Biochemist: The target is PTS sugar transporter subunit IIA from Lactobacillaceae: MKDYETRDNLFRSICNELENKHVIKKNFVEQLEEREKVSSTAFGRVAIPHSLQMDALKTQGYIALSPKGIKWGDNENEVNLVFLLAVNKNNKSSYRNIFDDLSQIAVDPKNIVLLIHTKTYKEFIDKLASLL

The starting antibody Fv, with its heavy chain (HC) and light chain (LC) each numbered sequentially, is: VH: EVKLHQSGAELVNPGASVKISCKAPGYLFGYSGTEWVKQRPGHGLEWIGEIFPFQGFINYNEKFKDKATFTADTSSNTAYMQLSSLTSDDSAVYYCAKLRDGYWGQGTTVTVSS VL: DIELTQSPSSMYASLGERVTITCKASQDVSIRLNWFQQKPGKSPKTLIYHATKLNDGVPSRFSGSGSGQDYSLIISSLEFEDMGIYYCLQRNSLPPTFGGGTKLELK

Predicted structure:
Amino acid sequence: MKDYETRDNLFRSICNELENKHVIKKNFVEQLEEREKVSSTAFGRVAIPHSLQMDALKTQGYIALSPKGIKWGDNENEVNLVFLLAVNKNNKSSYRNIFDDLSQIAVDPKNIVLLIHTKTYKEFIDKLASLL
Amino acid sequence: EVKLHQSGAELVNPGASVKISCKAPGYLFGYSGTEWVKQRPGHGLEWIGEIFPFQGFINYNEKFKDKATFTADTSSNTAYMQLSSLTSDDSAVYYCAKLRDGYWGQGTTVTVSS
Amino acid sequence: DIELTQSPSSMYASLGERVTITCKASQDVSIRLNWFQQKPGKSPKTLIYHATKLNDGVPSRFSGSGSGQDYSLIISSLEFEDMGIYYCLQRNSLPPTFGGGTKLELK
């Protein structure tokens, strides 16, 4: 997991990786930015960016942790945890369940503190699973 | 006692429409979807659908796709269900709910007169 | 749609008895199964979520178990206020579906 300073840096970096893995189509970054213009996907210190088109090649998540914070959109809102979701709309039950679970985690700031202090991917995933 | 607060009972004519509101506390409204459930005596409970206003999607039960329409007003933390082309089969108690979190509204009785 | 079959459809039990209500799903619902109680003229009250987790404010005499397709609600020692109708609900697959209910009456 990398540390990012701005939302734009995060989107470009993650989408390049996901495109190379054949998870998303070429214009996914623009779809993410279009969705953010409708309303921010940030919930306090957590963001769940996704596209309205839901036309990814695979349904896959990418997790970014930033203890220092990521400037989300403008200079006022900082996010510590990002669940970037590439969604294939043919998996309606799966993505509905994912959004439900992540929203539950995001509502309690204590969950965010626990997650951002993990040191490894395995530690993070184990902690995340215990919160579900 | 956390409550989803629904609008009051409705007595309506066949063919009309009705709009039911469901208000939630702000912390509850924006983080999970609002679901709608129909209950008739002798027919059990039926899930009508859900709206996730911040995530930007709606799922309808296919059975109710042409009957119900969901909207939300995020500034007032209120979700709405409109039922159209009412018939006697639409007479029921309707609940809003956040079923994952275990919250139910108090119910709204809709009675379609003959 | 996933069918949930509750057993029994109704039962009589005495105060202090251990009560078990079962819910069988037509497909694996991956512990996304809730139990709720409804009393006449009242809105539903959620007892158990995610198959085993006790909802806030629900007495500890209630518990849930199961996985896959087979789930149970257990009341360890029946009390008078436990009379009512009990339902299971799956939210794993769209559309969410409900069991037919179990009416629990005092013997």
């Amino acid at each position: 997991m990398k540390d990012y300073e701005t939302r734009d840096n995060l989107f470009r970096s993650i989408c390049n990786e996901l495109e190379n893995k054949h998870v998303i189509k070429k214009n996914f970054v623009e779809q993410l930015e279009e969705r953010e213009k409708v309303s921010s996907t940030a919930f306090g210190r957590v963001a769940i960016p996704h596209s309205l088109q839901m036309d990814a090649l695979k349904t896959q998540g990418y997790i970014a942790l930033s203890p220092k914070g990521i400037k989300w959109g403008d200079n006022e809102n900082e996010v510590n945890l990002v669940f970037l979701l590439a969604v294939n709309k043919n998996n309606k039950s799966s993505y509905r369940n994912i959004f439900d679970d992540l929203s539950q985690i995001a509502v309690d700031p204590k969950n965010i503190v626990l997650l951002i202090h993990t040191k490894t991917y395995k530690e993070f995933i184990d902690k995340l699973a215990s919160l579900l | 006692e956390v409550k989803l607060h629904q609008s009051g009972a409705e007595l309506v004519n066949p063919g009309a429409s009705v709009k039911i509101s469901c208000k939630a506390p702000g912390y509850l409204f924006g983080y999970s979807g609002t679901e709608w459930v129909k209950q008739r005596p002798g027919h059990g409970l039926e899930w009508i659908g859900e709206i996730f206003p911040f995530q930007g999607f709606i799922n309808y039960n296919e059975k109710f796709k042409d009957k119900a329409t969901f909207t939300a007003d995020t500034s007032s933390n209120t979700a709405y269900m409109q039922l159209s082309s009412l018939t006697s089969d639409d007479s029921a108690v309707y609940y809003c709910a956040k079923l994952r979190d275990g919250y139910w509204g108090q119910g709204t009785t809709v009675t379609v007169s003959s | 749609d996933i069918e949930l079959t509750q057993s029994p459809s109704s039962m009589y039990a005495s105060l202090g008895e251990r009560v078990t209500i079962t819910c069988k799903a037509s497909q694996d619902v991956s512990i996304r199964l809730n139990w709720f109680q409804q009393k006449p003229g009242k809105s539903p009250k959620t007892l158990i979520y995610h198959a085993t987790k006790l909802n806030d404010g629900v007495p500890s005499r209630f518990s849930g178990s199961g996985s896959g397709q087979d789930y149970s609600l257990i009341i360890s020692s029946l009390e008078f206020e436990d009379m009512g109708i009990y339902y299971c609900l799956q939210r794993n697959s769209l559309p969410p579906t409900f069991g037919g209910g179990t009416k629990l009456e005092l013997k």

Structural biologist: Every structure and binding outcome here is computed, and none is measured.

Biochemist: HC N59, in CDR-H2, only grazes target K92, Y95 and R96. Does binding survive N59Y intact?

Structural biologist: No, it is predicted to weaken. The variant has no reliable docked position, so I can only suggest that a large ring is hard to fit beside that helix.

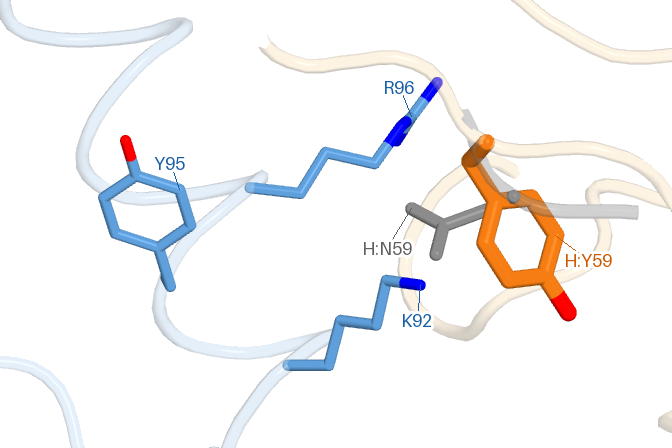
HC N59Y near target K92, Y95 and R96, with the old side chain gray, the new one orange and target residues blue. These views use one predicted model apiece and draw its polar contacts as dashes; some don't hold up in repeat predictions, and the text doesn't count them.

Biochemist: LC L94, in CDR-L3, rests against target K92, S93 and R96, with a backbone hydrogen bond to S93. Is binding lost with L94Q?

Structural biologist: Yes, predicted binding declines, and the complex can't be placed with confidence. Leucine may suit the hydrocarbon stems of lysine and arginine better than a polar amide does.

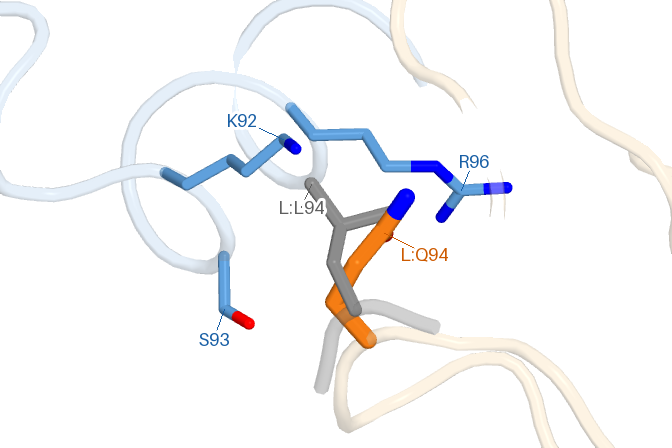
LC L94Q with target K92, S93 and R96.

Biochemist: LC R32, in CDR-L1, lies against target N97 and forms a salt bridge with D101. Would R32P be a step backward?

Structural biologist: Yes, modelled binding worsens. Proline makes no lasting contact with the target, and losing the charge pair is the likely cost. We keep the starting design as the template.

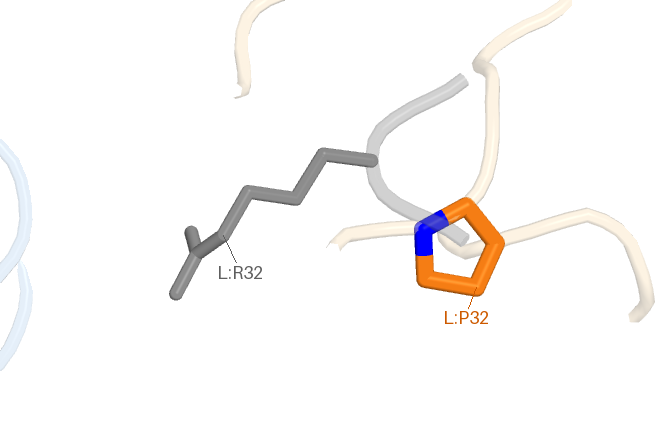
LC R32P, with the old binder laid onto the new pose and no target residue near enough to draw.

Biochemist: LC P96, in CDR-L3, just brushes target R96. Is the P96F variant worth pursuing?

Structural biologist: Yes, it is predicted to bind better, and it becomes the template. The ring packs against target R96, plausibly because an aromatic face suits arginine's flat, charged end. Other contacts shift too: HC D101 gains a hydrogen bond to target Q104, while LC R91 loses its salt bridge to target D100.

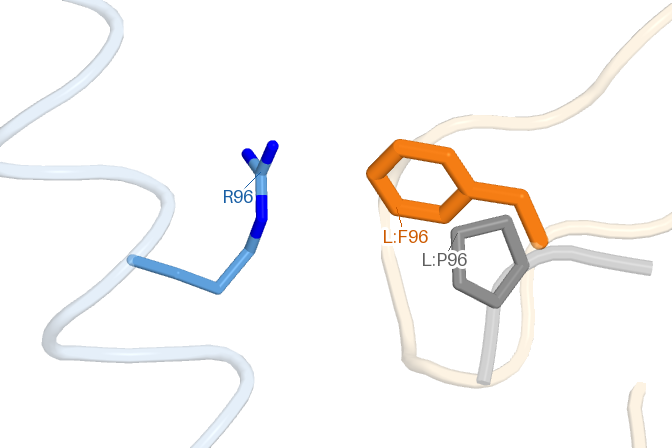
LC P96F with target R96.

Biochemist: HC G33, in CDR-H1, makes only glancing contact with target D100. Would you expect G33S to destabilise the complex?

Structural biologist: Yes, the complex is predicted to be less stable. Serine merely skims target R96 and D100, and HC E35 loses a salt bridge to that arginine. Even a small side chain may disturb this cluster of charges.

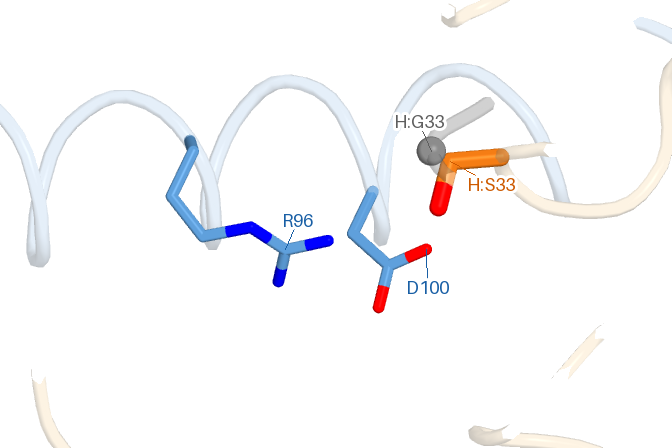
HC G33S with target R96 and D100.

Biochemist: LC R32 still touches target N97 and pairs with D101. Does R32N render the binder less effective?

Structural biologist: Yes, much less effective in the prediction, with no dependable pose. Like proline, asparagine lacks arginine's reach and charge, which points to the salt bridge, though that doesn't explain why it fares worse than proline.

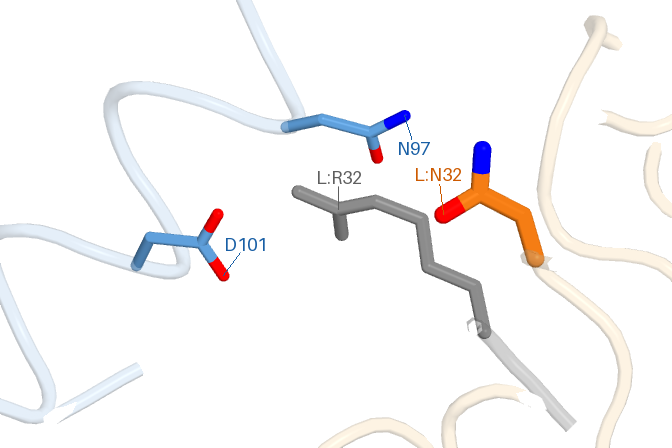
LC R32N with target N97 and D101.

Biochemist: HC Y27, in CDR-H1, leans on target V107. Does binding survive Y27S intact?

Structural biologist: Yes, predicted binding is about the same. Serine hardly reaches V107, so that contact seems to contribute little. The template keeps tyrosine.

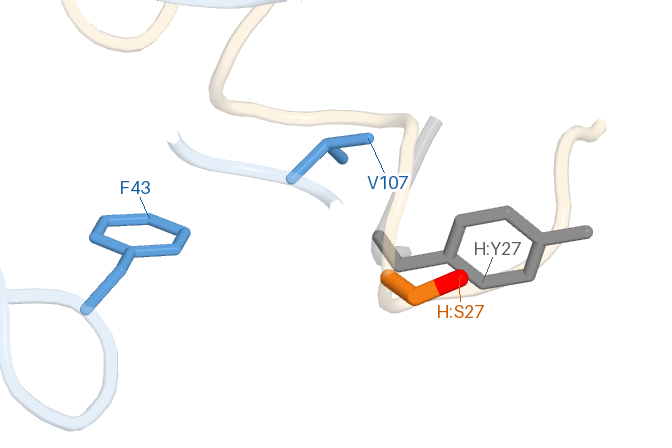
HC Y27S with target F43 and V107.

Biochemist: HC F57, in CDR-H2, sits against target M54, Y95, R96 and F99. Is binding lost with F57D?

Structural biologist: Yes, computed binding declines sharply. Aspartate retains only a faint touch on Y95. A short, charged side chain is probably a poor match for this largely hydrophobic patch, even with an arginine nearby.

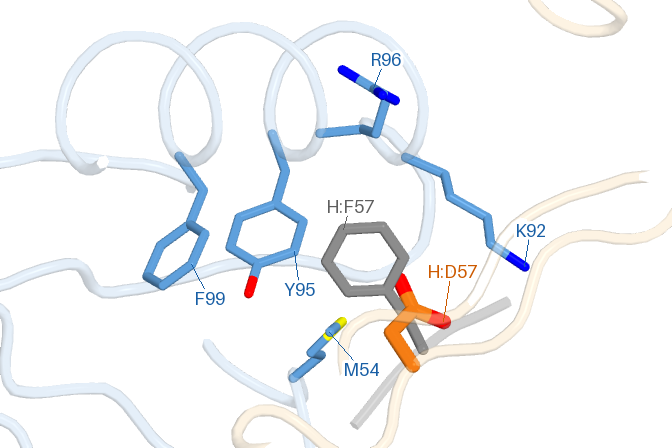
HC F57D with target M54, K92, Y95, R96 and F99.

Biochemist: In the same loop, HC Q55 contacts target H50 and F99. Would Q55F be a step backward?

Structural biologist: No, a predicted step forward, so it joins LC P96F in the template. Phenylalanine keeps both contacts and adds target I48. It likely fills the nonpolar space between the target's loop and helix better than glutamine does.

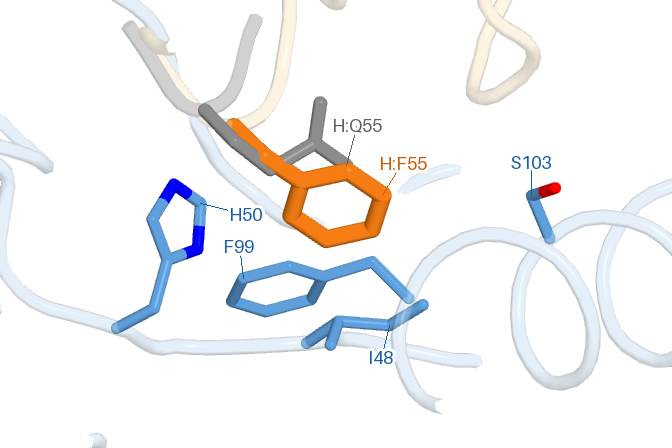
HC Q55F with target I48, H50, F99 and S103.

Biochemist: In this template, HC N59 hydrogen-bonds to target Y95. Is N59Q worth pursuing?

Structural biologist: No, it is expected to bind worse. Glutamine keeps that bond and reaches target K92, but the salt bridge from HC E35 to target R96 goes, as does a hydrogen bond from HC R100 to target Q104. Since tyrosine also does poorly here, extra size may be the problem.

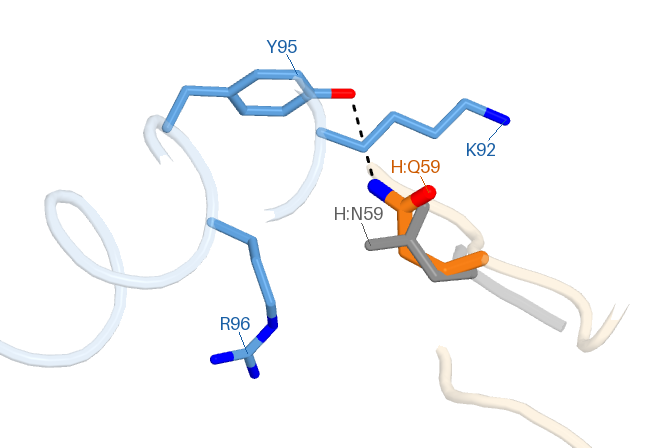
HC N59Q with target K92, Y95 and R96.

Biochemist: HC F55 nestles against target I48, H50 and F99. Would you expect F55W to destabilise the complex?

Structural biologist: Yes, the model suggests it does. Tryptophan keeps all three contacts and adds a hydrogen bond to target S103, while HC Y31 loses its packing on that serine. The larger ring may crowd its neighbours, but the contacts give no clear answer.

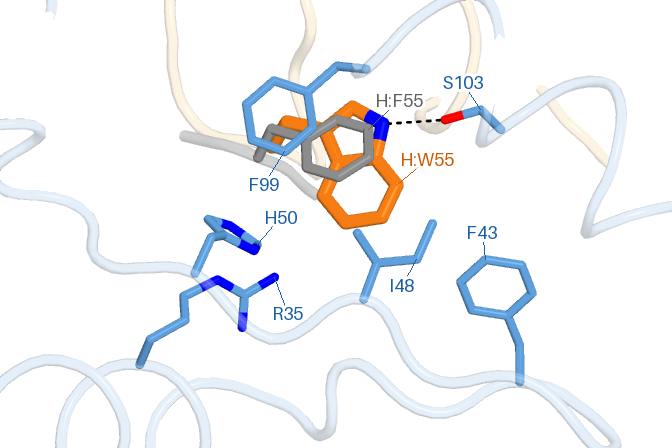
HC F55W with target R35, F43, I48, H50, F99 and S103.

Biochemist: LC L94 now packs against target K92 and R96, and its backbone still bonds to S93. Does L94Y render the binder less effective?

Structural biologist: Yes, less effective by prediction. Tyrosine keeps the packing and hydrogen-bonds to target R96, but the S93 bond disappears, along with LC N92's backbone bond to target N97. Its bulk may shift CDR-L3. Taken with glutamine, that suggests a preference for a compact, nonpolar residue.

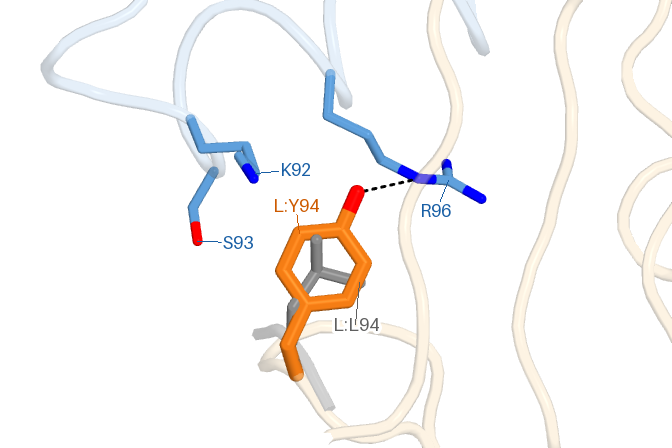
LC L94Y with target K92, S93 and R96.

Biochemist: Back at HC F55, against target I48, H50 and F99, does binding survive F55R intact?

Structural biologist: No, it weakens greatly in the model, and no trustworthy pose emerges. Burying a charge among those side chains is probably costly, and target R35 nearby could add repulsion.

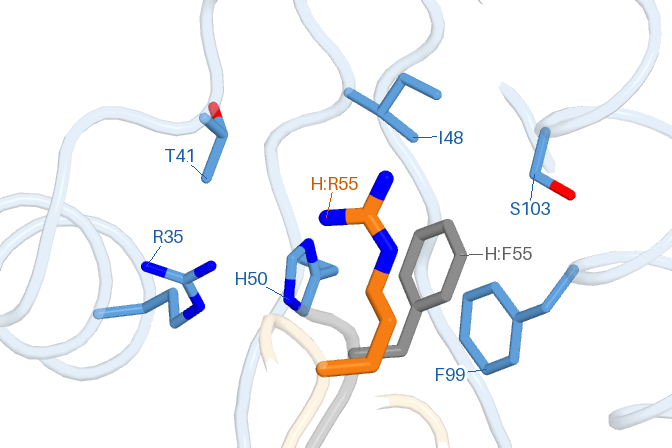
HC F55R laid onto the earlier design's pose, with target R35, T41, I48, H50, F99 and S103.

Biochemist: HC F52, also in CDR-H2, lies against target R96 and D100. Is binding lost with F52N?

Structural biologist: No, it is predicted to be preserved, although asparagine has no persistent target contact. LC R91 regains its salt bridge to target D100 and HC F54 packs against target F43, which may compensate. With no net gain, the template keeps F52.

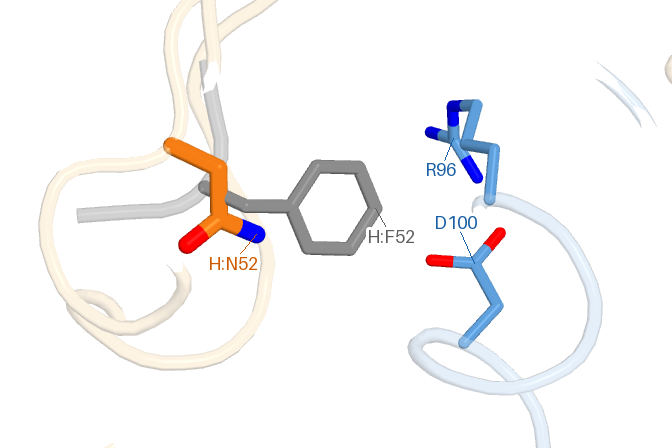
HC F52N with target R96 and D100.

Biochemist: The next variant combines HC Y31L, HC F57L and LC L94I. HC Y31, in CDR-H1, contacts target F43, I48, S103 and A106 and hydrogen-bonds to the backbone of F43 and V46. HC F57 touches target Y95, R96 and F99. LC L94 touches target K92 and R96, with its backbone bond to S93. Would these substitutions be a step backward?

Structural biologist: No, the prediction is a step forward, and all three enter the template. HC L31 gives up the hydrogen bonds and I48, keeps F43, S103 and A106, and adds V107. HC L57 touches only Y95. LC I94 keeps K92 and the S93 bond. Meanwhile HC F52 moves from target R96 and D100 to S103, and HC F54 packs against target F43. Compact hydrophobic side chains may let the loops settle better, but no single substitution can take the credit.

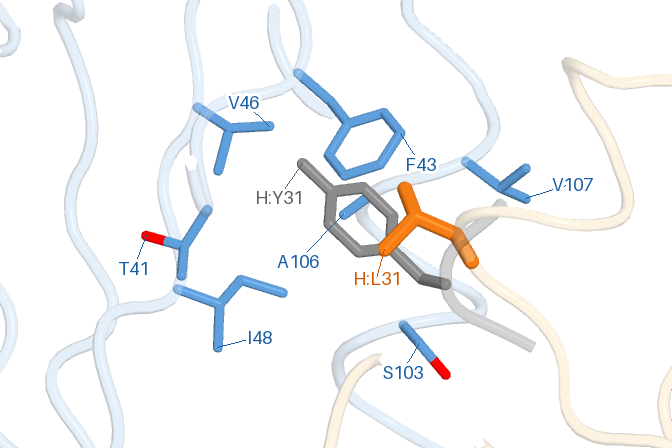
HC Y31L with target T41, F43, V46, I48, S103, A106 and V107.

Biochemist: LC S30, in CDR-L1, has no regular contact with the target. Is S30K worth pursuing?

Structural biologist: Not for binding, which is predicted to be essentially unchanged. Lysine finds no partner either and presumably faces solvent, so serine stays.

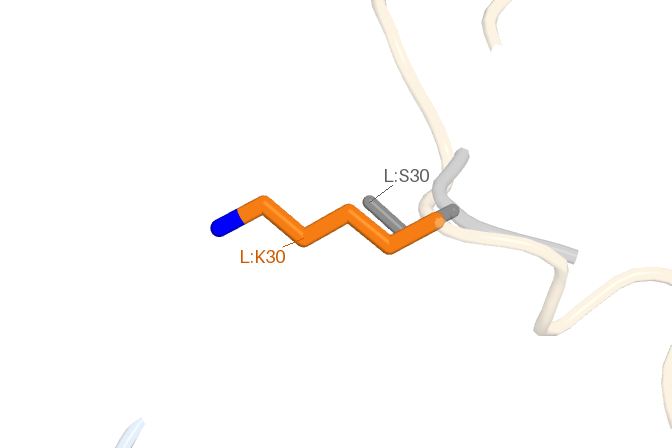
LC S30K, with no target residue near enough to draw.

Biochemist: HC G33 makes no consistent target contact in this template. Would you expect G33H to destabilise the complex?

Structural biologist: Yes, predicted stability falls. Histidine packs against and hydrogen-bonds to both target R96 and D100, while HC L31 loses target A106. As with serine, a side chain here may disturb its surroundings, and the new bonds may not repay the cost of burying polar groups.

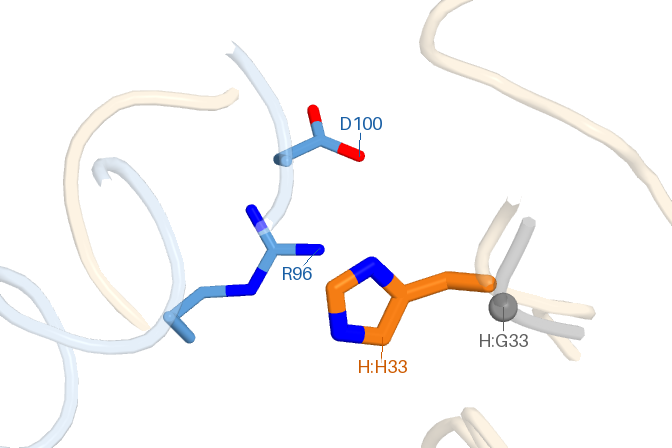
HC G33H with target R96 and D100.

Biochemist: Which design comes out best overall?

Structural biologist: The one carrying HC Y31L, Q55F and F57L with LC L94I and P96F. It is predicted to bind far better than the start, with a confidently modelled interface: VH: EVKLHQSGAELVNPGASVKISCKAPGYLFGLSGTEWVKQRPGHGLEWIGEIFPFFGLINYNEKFKDKATFTADTSSNTAYMQLSSLTSDDSAVYYCAKLRDGYWGQGTTVTVSS VL: DIELTQSPSSMYASLGERVTITCKASQDVSIRLNWFQQKPGKSPKTLIYHATKLNDGVPSRFSGSGSGQDYSLIISSLEFEDMGIYYCLQRNSIPFTFGGGTKLELK

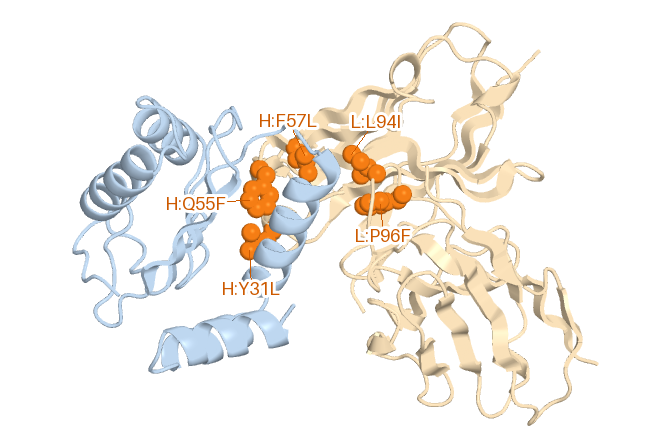
The final complex, with the target pale blue, the binder pale orange and side chains that differ from the start as orange spheres.

Biochemist: What does this target want from a binder?

Structural biologist: The predictions favor hydrophobic packing beside a few well-placed charges. HC L31, F54 and F55 cover the surface formed by target F43, I48, H50, F99, S103, A106 and V107, and at HC 55 phenylalanine beats glutamine, tryptophan and arginine. HC 57 by target Y95 and LC 94 by target K92 suit nonpolar side chains, with leucine and isoleucine supported only as part of a combined change.

Target R96 takes an aromatic ring from LC F96 and a salt bridge from HC E50. The acidic target D100 and D101 pair with LC R91 and R32, and both replacements of R32 lower predicted binding.

The models argue against charges at HC 55 or 57, larger residues at HC 59, glutamine or tyrosine at LC 94, and replacing HC G33. HC 27, HC 52 and LC 30 each tolerate the substitution tried. An added hydrogen bond alone is a poor guide, since several variants gain one and are still predicted to bind worse.